Q: The target is cell division protein ZapA from Ligilactobacillus: MDEQVRRFKVEIDGQTYTVIGKHSPEHMKAVVDTVEEQLNQIKEMMPSLSREKAAILIALNAVSDQLDKQAQLNELTAGSAKEQE

The starting minibinder is: MKVEIEEAESPEEAADQLFQHLILYRAASSDPGGEADPKEIKELQEKLKEMIDQLIELLEKEEEKQ

Predicted starting complex, target first:
Amino acid sequence: MDEQVRRFKVEIDGQTYTVIGKHSPEHMKAVVDTVEEQLNQIKEMMPSLSREKAAILIALNAVSDQLDKQAQLNELTAGSAKEQE
Amino acid sequence: MKVEIEEAESPEEAADQLFQHLILYRAASSDPGGEADPKEIKELQEKLKEMIDQLIELLEKEEEKQ
Repeated sequence: MDEQVRRFKVEIDGQTYTVIGKHSPEHMKAVVDTVEEQLNQIKEMMPSLSREKAAILIALNAVSDQLDKQAQLNELTAGSAKEQE
Repeated sequence: MKVEIEEAESPEEAADQLFQHLILYRAASSDPGGEADPKEIKELQEKLKEMIDQLIELLEKEEEKQ
């Protein structure tokens, strides 16, 4: 059937969302906590920023983090080849 | 592969959808369990970018009315 598809109720910025995914509850909690922390940081630094613009910033940061991780992985693969000499 | 983009009527609706999809994207891209399928992550990323573009367009339309 499926690969542990689960329904999670998560709360971000006082709003509740239902998210459907195959990840563990612990992983989903860590993800939500990370997004909440980013939102809190934005509110501290830019308290007048709208919720909509904050969502854009967090989403852009998520894409940037993925691109950085991919570059890091590429570098580690090349670095591993060097260390095997 | 068909990607259906929900048409939000307001920036608030688009932001809610963006937060929802953002959680899915973060879960897939940062999964320490090693189940990250590069193809799936790329598809989620493209969907996220489309949703960001839509929200920006809605915000620009709101600013034009004002």

A: Every structure and binding outcome here is predicted from a modelled interface, not measured.

Q: The first candidate makes the binder replacements A15Q, L22K, D31T and I41S. On the target, A15 touches E52, L22 meets V35, I58 and A59, D31 hydrogen-bonds to H23 and touches H27, and I41 meets Q66. Is my colleague right to expect poorer binding?

A: Yes, predicted binding is far poorer, with no reliable pose. A charged lysine in a hydrophobic patch is a plausible cause, though no replacement is isolated. The starting design remains the baseline.

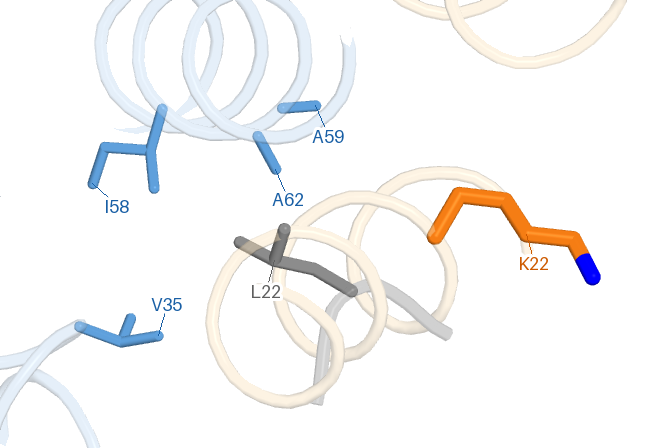
Binder L22K on the baseline pose, old side chain gray and new orange, with target V35, I58, A59 and A62 in blue. Dashes in these pictures mark polar contacts in a single prediction; some don't hold up in repeat predictions, and the text doesn't count them.

Q: Binder Q20 rests against target Y17 and hydrogen-bonds to the T18 backbone, while binder L59 touches target E52. Sort Q20F with L59H: stronger binder, weaker binder or no change.

A: A much weaker binder is predicted, and its placement is uncertain. Phenylalanine's side chain cannot make that hydrogen bond, which may contribute.

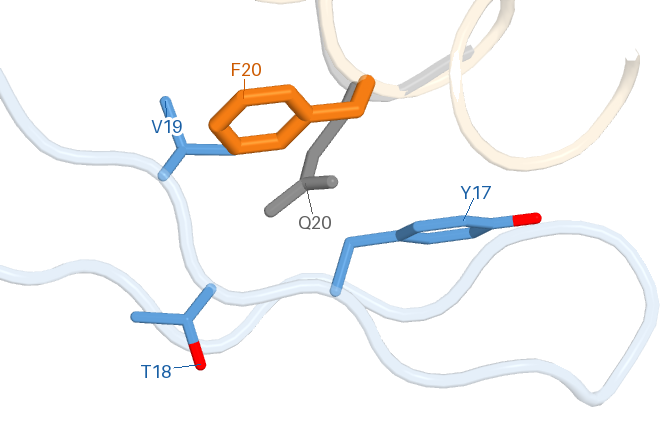
Binder Q20F with target Y17, T18 and V19.

Q: Binder L24, in the first helix, touches target V19, while binder E40, in the second, has no lasting contact. Do L24M and E40D weaken or strengthen binding?

A: Neither; predicted binding is about steady, so the baseline stays. Methionine keeps the V19 contact, apparently an even hydrophobic exchange, although binder Q20 no longer rests against target Y17.

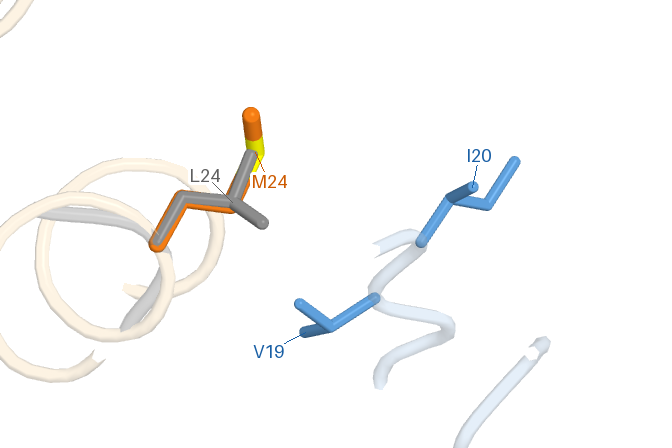
Binder L24M with target V19 and I20.

Q: Binder F19 sits among target I12, Y17, R51 and A55. Binder Q20 meets target Y17 and T18, and binder A15 and L59 touch target E52. After A15S, F19L, Q20R and L59A, does the binder attach better?

A: No, it is predicted to attach far less well. There is no dependable pose, but the smaller side chains at 19 and 59 may leave gaps.

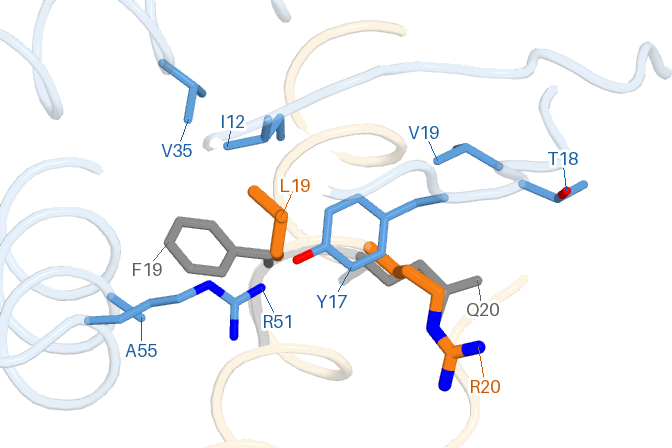
Binder F19L and Q20R on the baseline pose, near target I12, Y17, T18 and A55.

Q: State how L24V with S29T alters the interaction. Binder L24 contacts target V19, and binder S29 only grazes target Q66 and K69.

A: The modelled interaction is essentially unaltered, and neither replacement is kept. The shorter valine just brushes V19, threonine grazes Q66, and binder R26 loses its hydrogen bond to target Q38. Neither that bond nor close V19 packing seems essential.

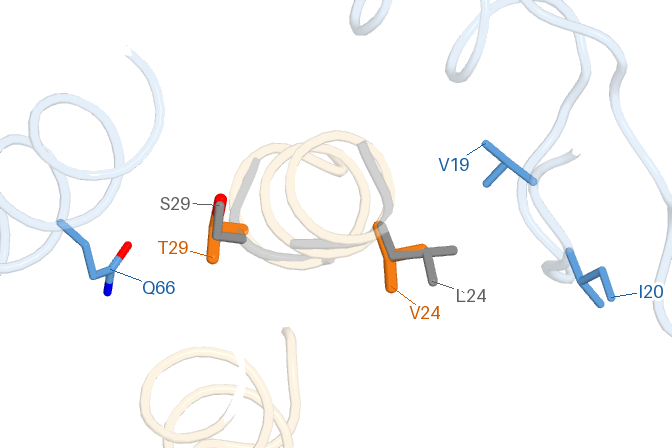
Binder L24V and S29T with target V19, I20 and Q66.

Q: Binder A15 lies against target E52, and binder L22 against target V35, I58 and A59. Does A15L with L22M bind more poorly, as my colleague thinks?

A: Yes, far more poorly in the prediction, with no settled pose. Both replacements are hydrophobic, so shape may be the problem: leucine could crowd position 15, or methionine could fit badly at 22.

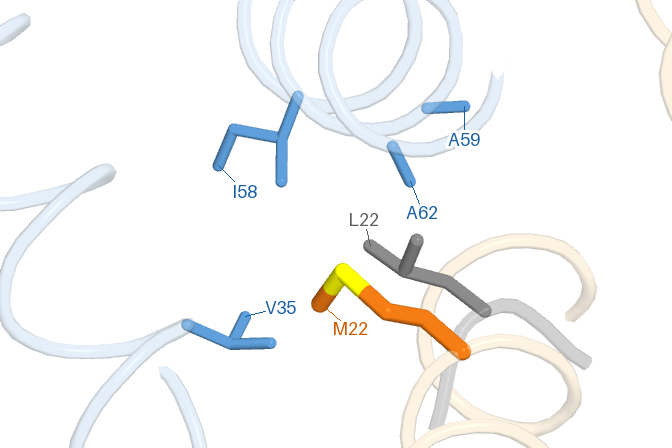
Binder L22M on the baseline pose, near target V35, I58, A59 and A62.

Q: Binder L24 touches target V19, and binder Q45, in the second helix, touches target V63. Which bin suits L24E with Q45R: stronger, weaker or unchanged?

A: Stronger, as predicted binding goes, and this candidate becomes the baseline. E24 still touches V19. R45 keeps V63, reaches target L67 and hydrogen-bonds to target Q66, which also gains a bond from binder Y25. Arginine's long stem and polar tip probably suit this mixed surface, though E24 may contribute.

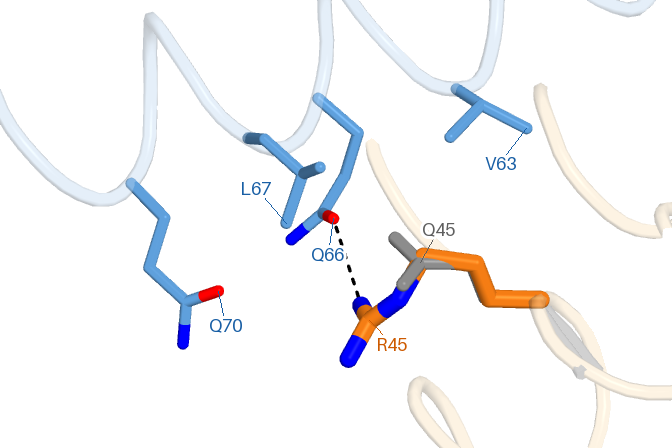
Binder Q45R with target V63, Q66, L67 and Q70.

Q: Do E12D, P32M, R45V and I52L weaken or strengthen binding? On the target, E12 grazes R51 and E52, loop residue P32 touches H27, R45 engages V63, Q66 and L67, and I52 meets A59 and L60.

A: They weaken predicted binding greatly, leaving no trustworthy pose. Valine lacks arginine's reach and hydrogen-bonding groups, and losing proline may loosen the loop, but the effects cannot be separated.

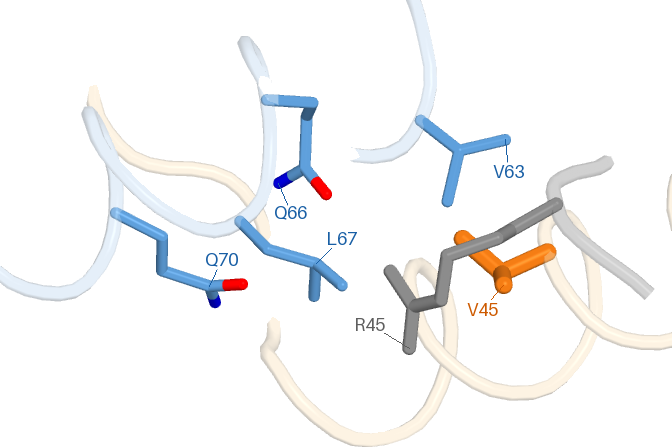
Binder R45V on the baseline pose, near target V63, Q66, L67 and Q70.

Q: Binder E24 contacts target V19, and binder A28 scarcely reaches target H23. Does the binder attach better after E24D and A28I?

A: No, modelled attachment is much poorer, and the pose is unresolved. Position 24 accepts several side chains, so crowding by isoleucine at 28 is plausible, though aspartate also tends to destabilize helices.

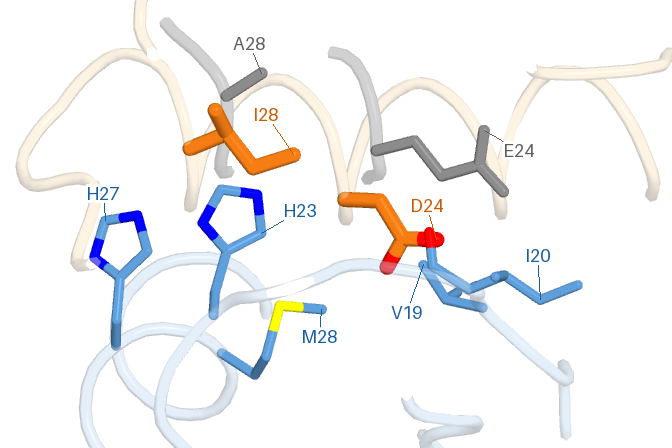
Binder E24D and A28I on the baseline pose, near target V19, H23 and H27.

Q: Binder Q20 hydrogen-bonds to the target's T18 backbone. Binder Y25 lies across target A62, V63 and Q66, hydrogen-bonding to Q66. State how Q20F with Y25H alters the interaction.

A: The computed interaction is sharply diminished, without a reliable pose. Q20F again removes a hydrogen-bonding group, and the smaller, more polar histidine may cover the target helix less well.

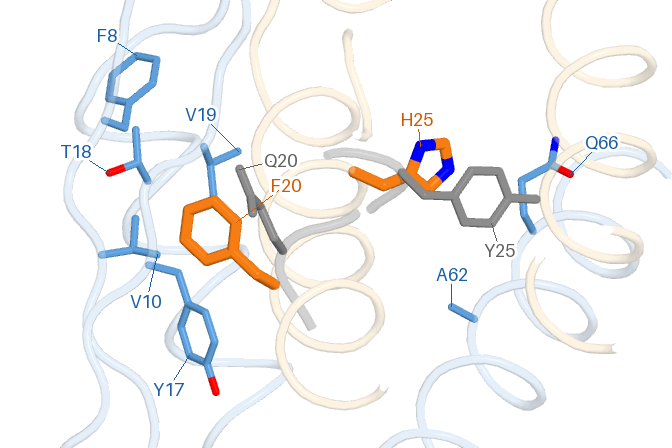
Binder Y25H and Q20F on the baseline pose, near target Y17, T18, A62 and Q66.

Q: Binder Q20 and D31 hydrogen-bond to target T18 and H23 respectively, and D31 also touches target H27. Is my colleague right that Q20R with D31T binds more poorly?

A: Yes, predicted binding falls a long way, with no clear placement. Every candidate replacing Q20 so far fares badly, suggesting that glutamine's fit to the target strand matters, although it never changes alone.

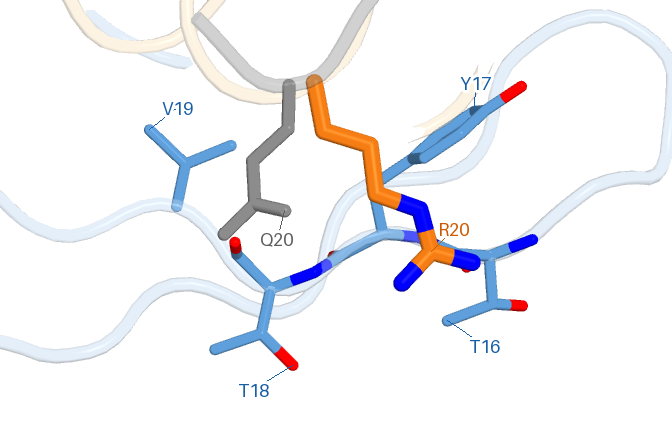
Binder Q20R on the baseline pose, near target Y17, T18 and V19.

Q: Sort P11A, E12S, Y25F and S30T together as stronger, weaker or unchanged. On the target, P11 grazes E52, E12 grazes R51 and E52, and S30 grazes H27 and V31. Binder Y25 covers target A62, V63 and Q66, bonding to Q66.

A: Stronger in the prediction, and all four enter the baseline. S12 hydrogen-bonds to R51, F25 keeps the ring's packing without the hydroxyl's bond, and A11 and T30 remain peripheral. Serine may also relieve repulsion from the acidic E52, but no single replacement can take the credit.

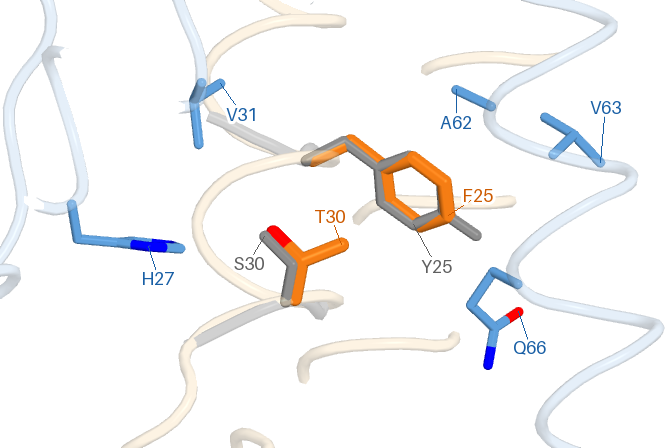
Binder Y25F and S30T with target H27, V31, A62, V63 and Q66.

Q: Binder A15 touches target E52, and binder L55 touches target E52 and I56. Do A15T and L55V weaken or strengthen binding?

A: Neither; computed binding is comparable, and the baseline stands. T15 touches target R51 as well as E52, V55 keeps only I56, and binder I52 gains contact with I56. The gains and losses may cancel.

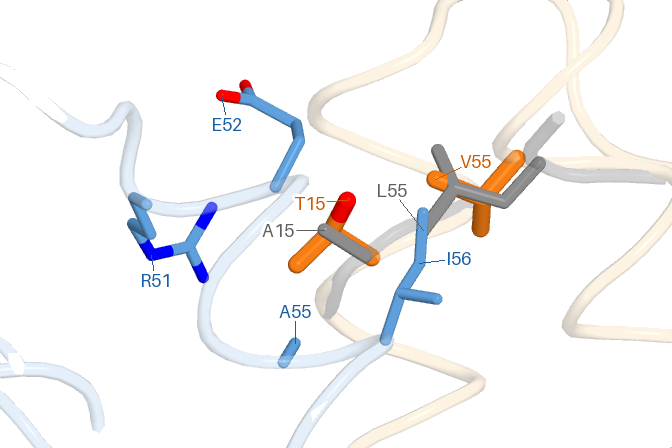
Binder A15T and L55V with target R51, E52, A55 and I56.

Q: Binder A15 meets target E52, and binder L18 nestles against target A55, I56 and A59. Does attachment improve with A15L and L18E?

A: No, it is predicted to be far worse, and no firm pose emerges. Burying glutamate against nonpolar residues is probably costly, and leucine may again be too large at 15.

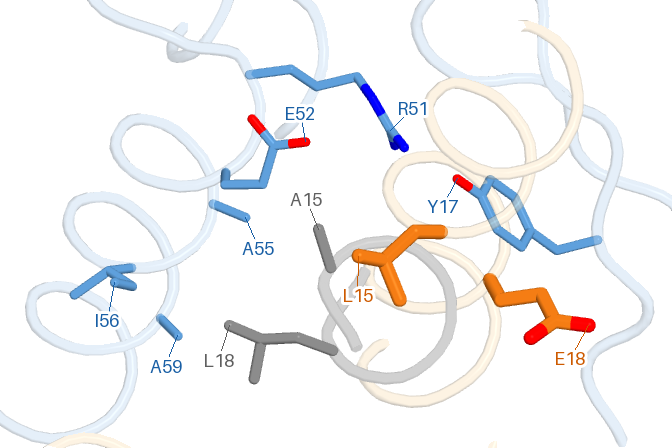
Binder A15L and L18E on the baseline pose, near target E52, A55, I56 and A59.

Q: State the effect of D16N, F19Q, E24V and F25Y. On the target, D16 hydrogen-bonds to Y17 and forms a salt bridge with R51, F19 meets I12, Y17, R51 and A55, E24 touches V19, and F25 covers A62, V63 and Q66.

A: The predicted interaction is greatly diminished, with the pose uncertain. Valine at 24 and tyrosine at 25 are tolerated in earlier designs, so the likelier causes are the lost charge at 16 and the lost ring at 19.

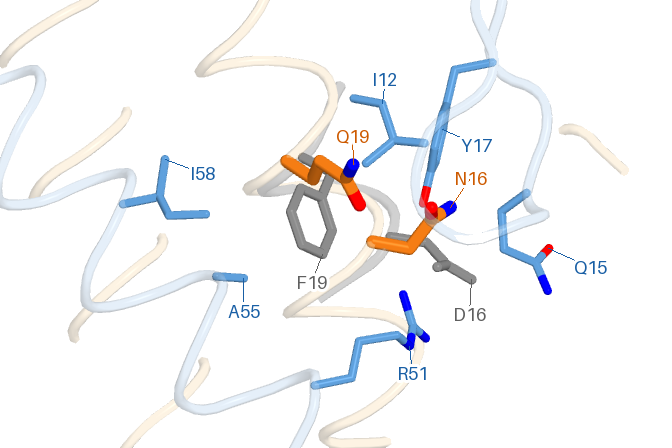
Binder F19Q and D16N on the baseline pose, near target I12, Y17, R51 and A55.

Q: Binder M1 and A36 sit in loops with no lasting target contact. Does M1S with A36Y bind more poorly, as my colleague suspects?

A: No, it is predicted to bind more strongly and becomes the baseline. Y36 hydrogen-bonds to target Q70 and leans on target L73, while S1 still has no lasting contact. Tyrosine probably helps by extending the interface along the target helix, though it is not tested alone.

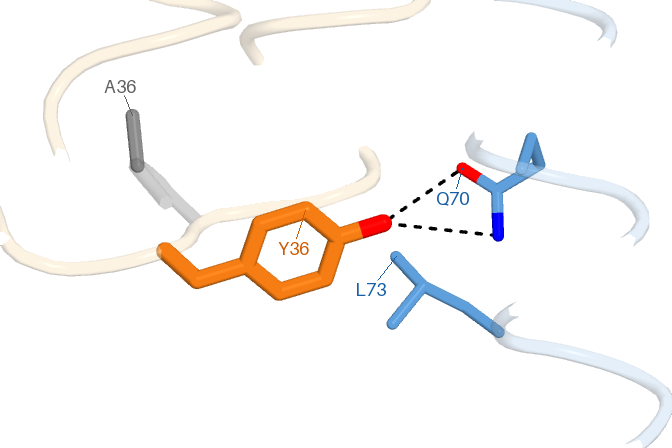
Binder A36Y with target Q70 and L73.

Q: Which design is best overall?

A: The one carrying M1S, P11A, E12S, L24E, Y25F, S30T, A36Y and Q45R. Its interface is confidently modelled, and its predicted binding is far better than the starting design's.

Its sequence is: SKVEIEEAESASEAADQLFQHLIEFRAASTDPGGEYDPKEIKELREKLKEMIDQLIELLEKEEEKQ

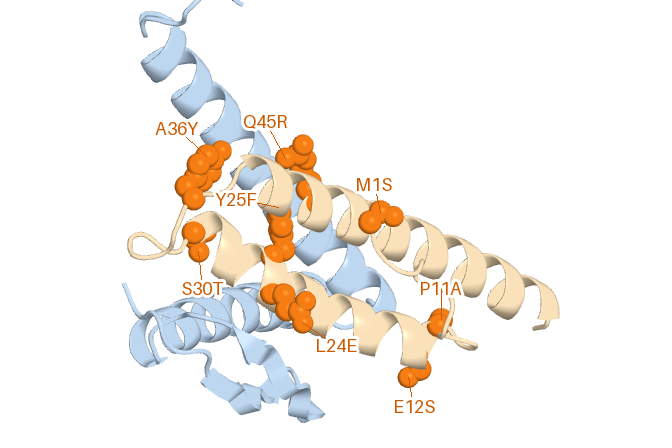
The final complex, target pale blue and binder pale orange, with side chains that differ from the start as orange spheres.

Q: What does this target want from a binder?

A: The predictions favor a hydrophobic face on the binder's first helix, with aliphatic L18, L22 and I23 and aromatic F19 and F25 covering target residues including I12, Y17, V35, A55, A59 and V63. Binder L48, I52 and L55 extend that face from the second helix.

Around it, they favor matched polar groups. From binder to target, S12 pairs with R51, D16 with Y17 and R51, Q20 with the T18 backbone, R26 with D65, D31 with H23, and E63 with K53. Side chains that both pack and hydrogen-bond, like binder R45 and Y36, appear to suit the target helix from V63 to L73.

Binder position 24 is fairly permissive. Since replacements always come in groups, the warnings are inferences, but the predictions argue against charge at 18 or 22, bulky residues at 15 or 28, and giving up the ring at 19 or the glutamine at 20.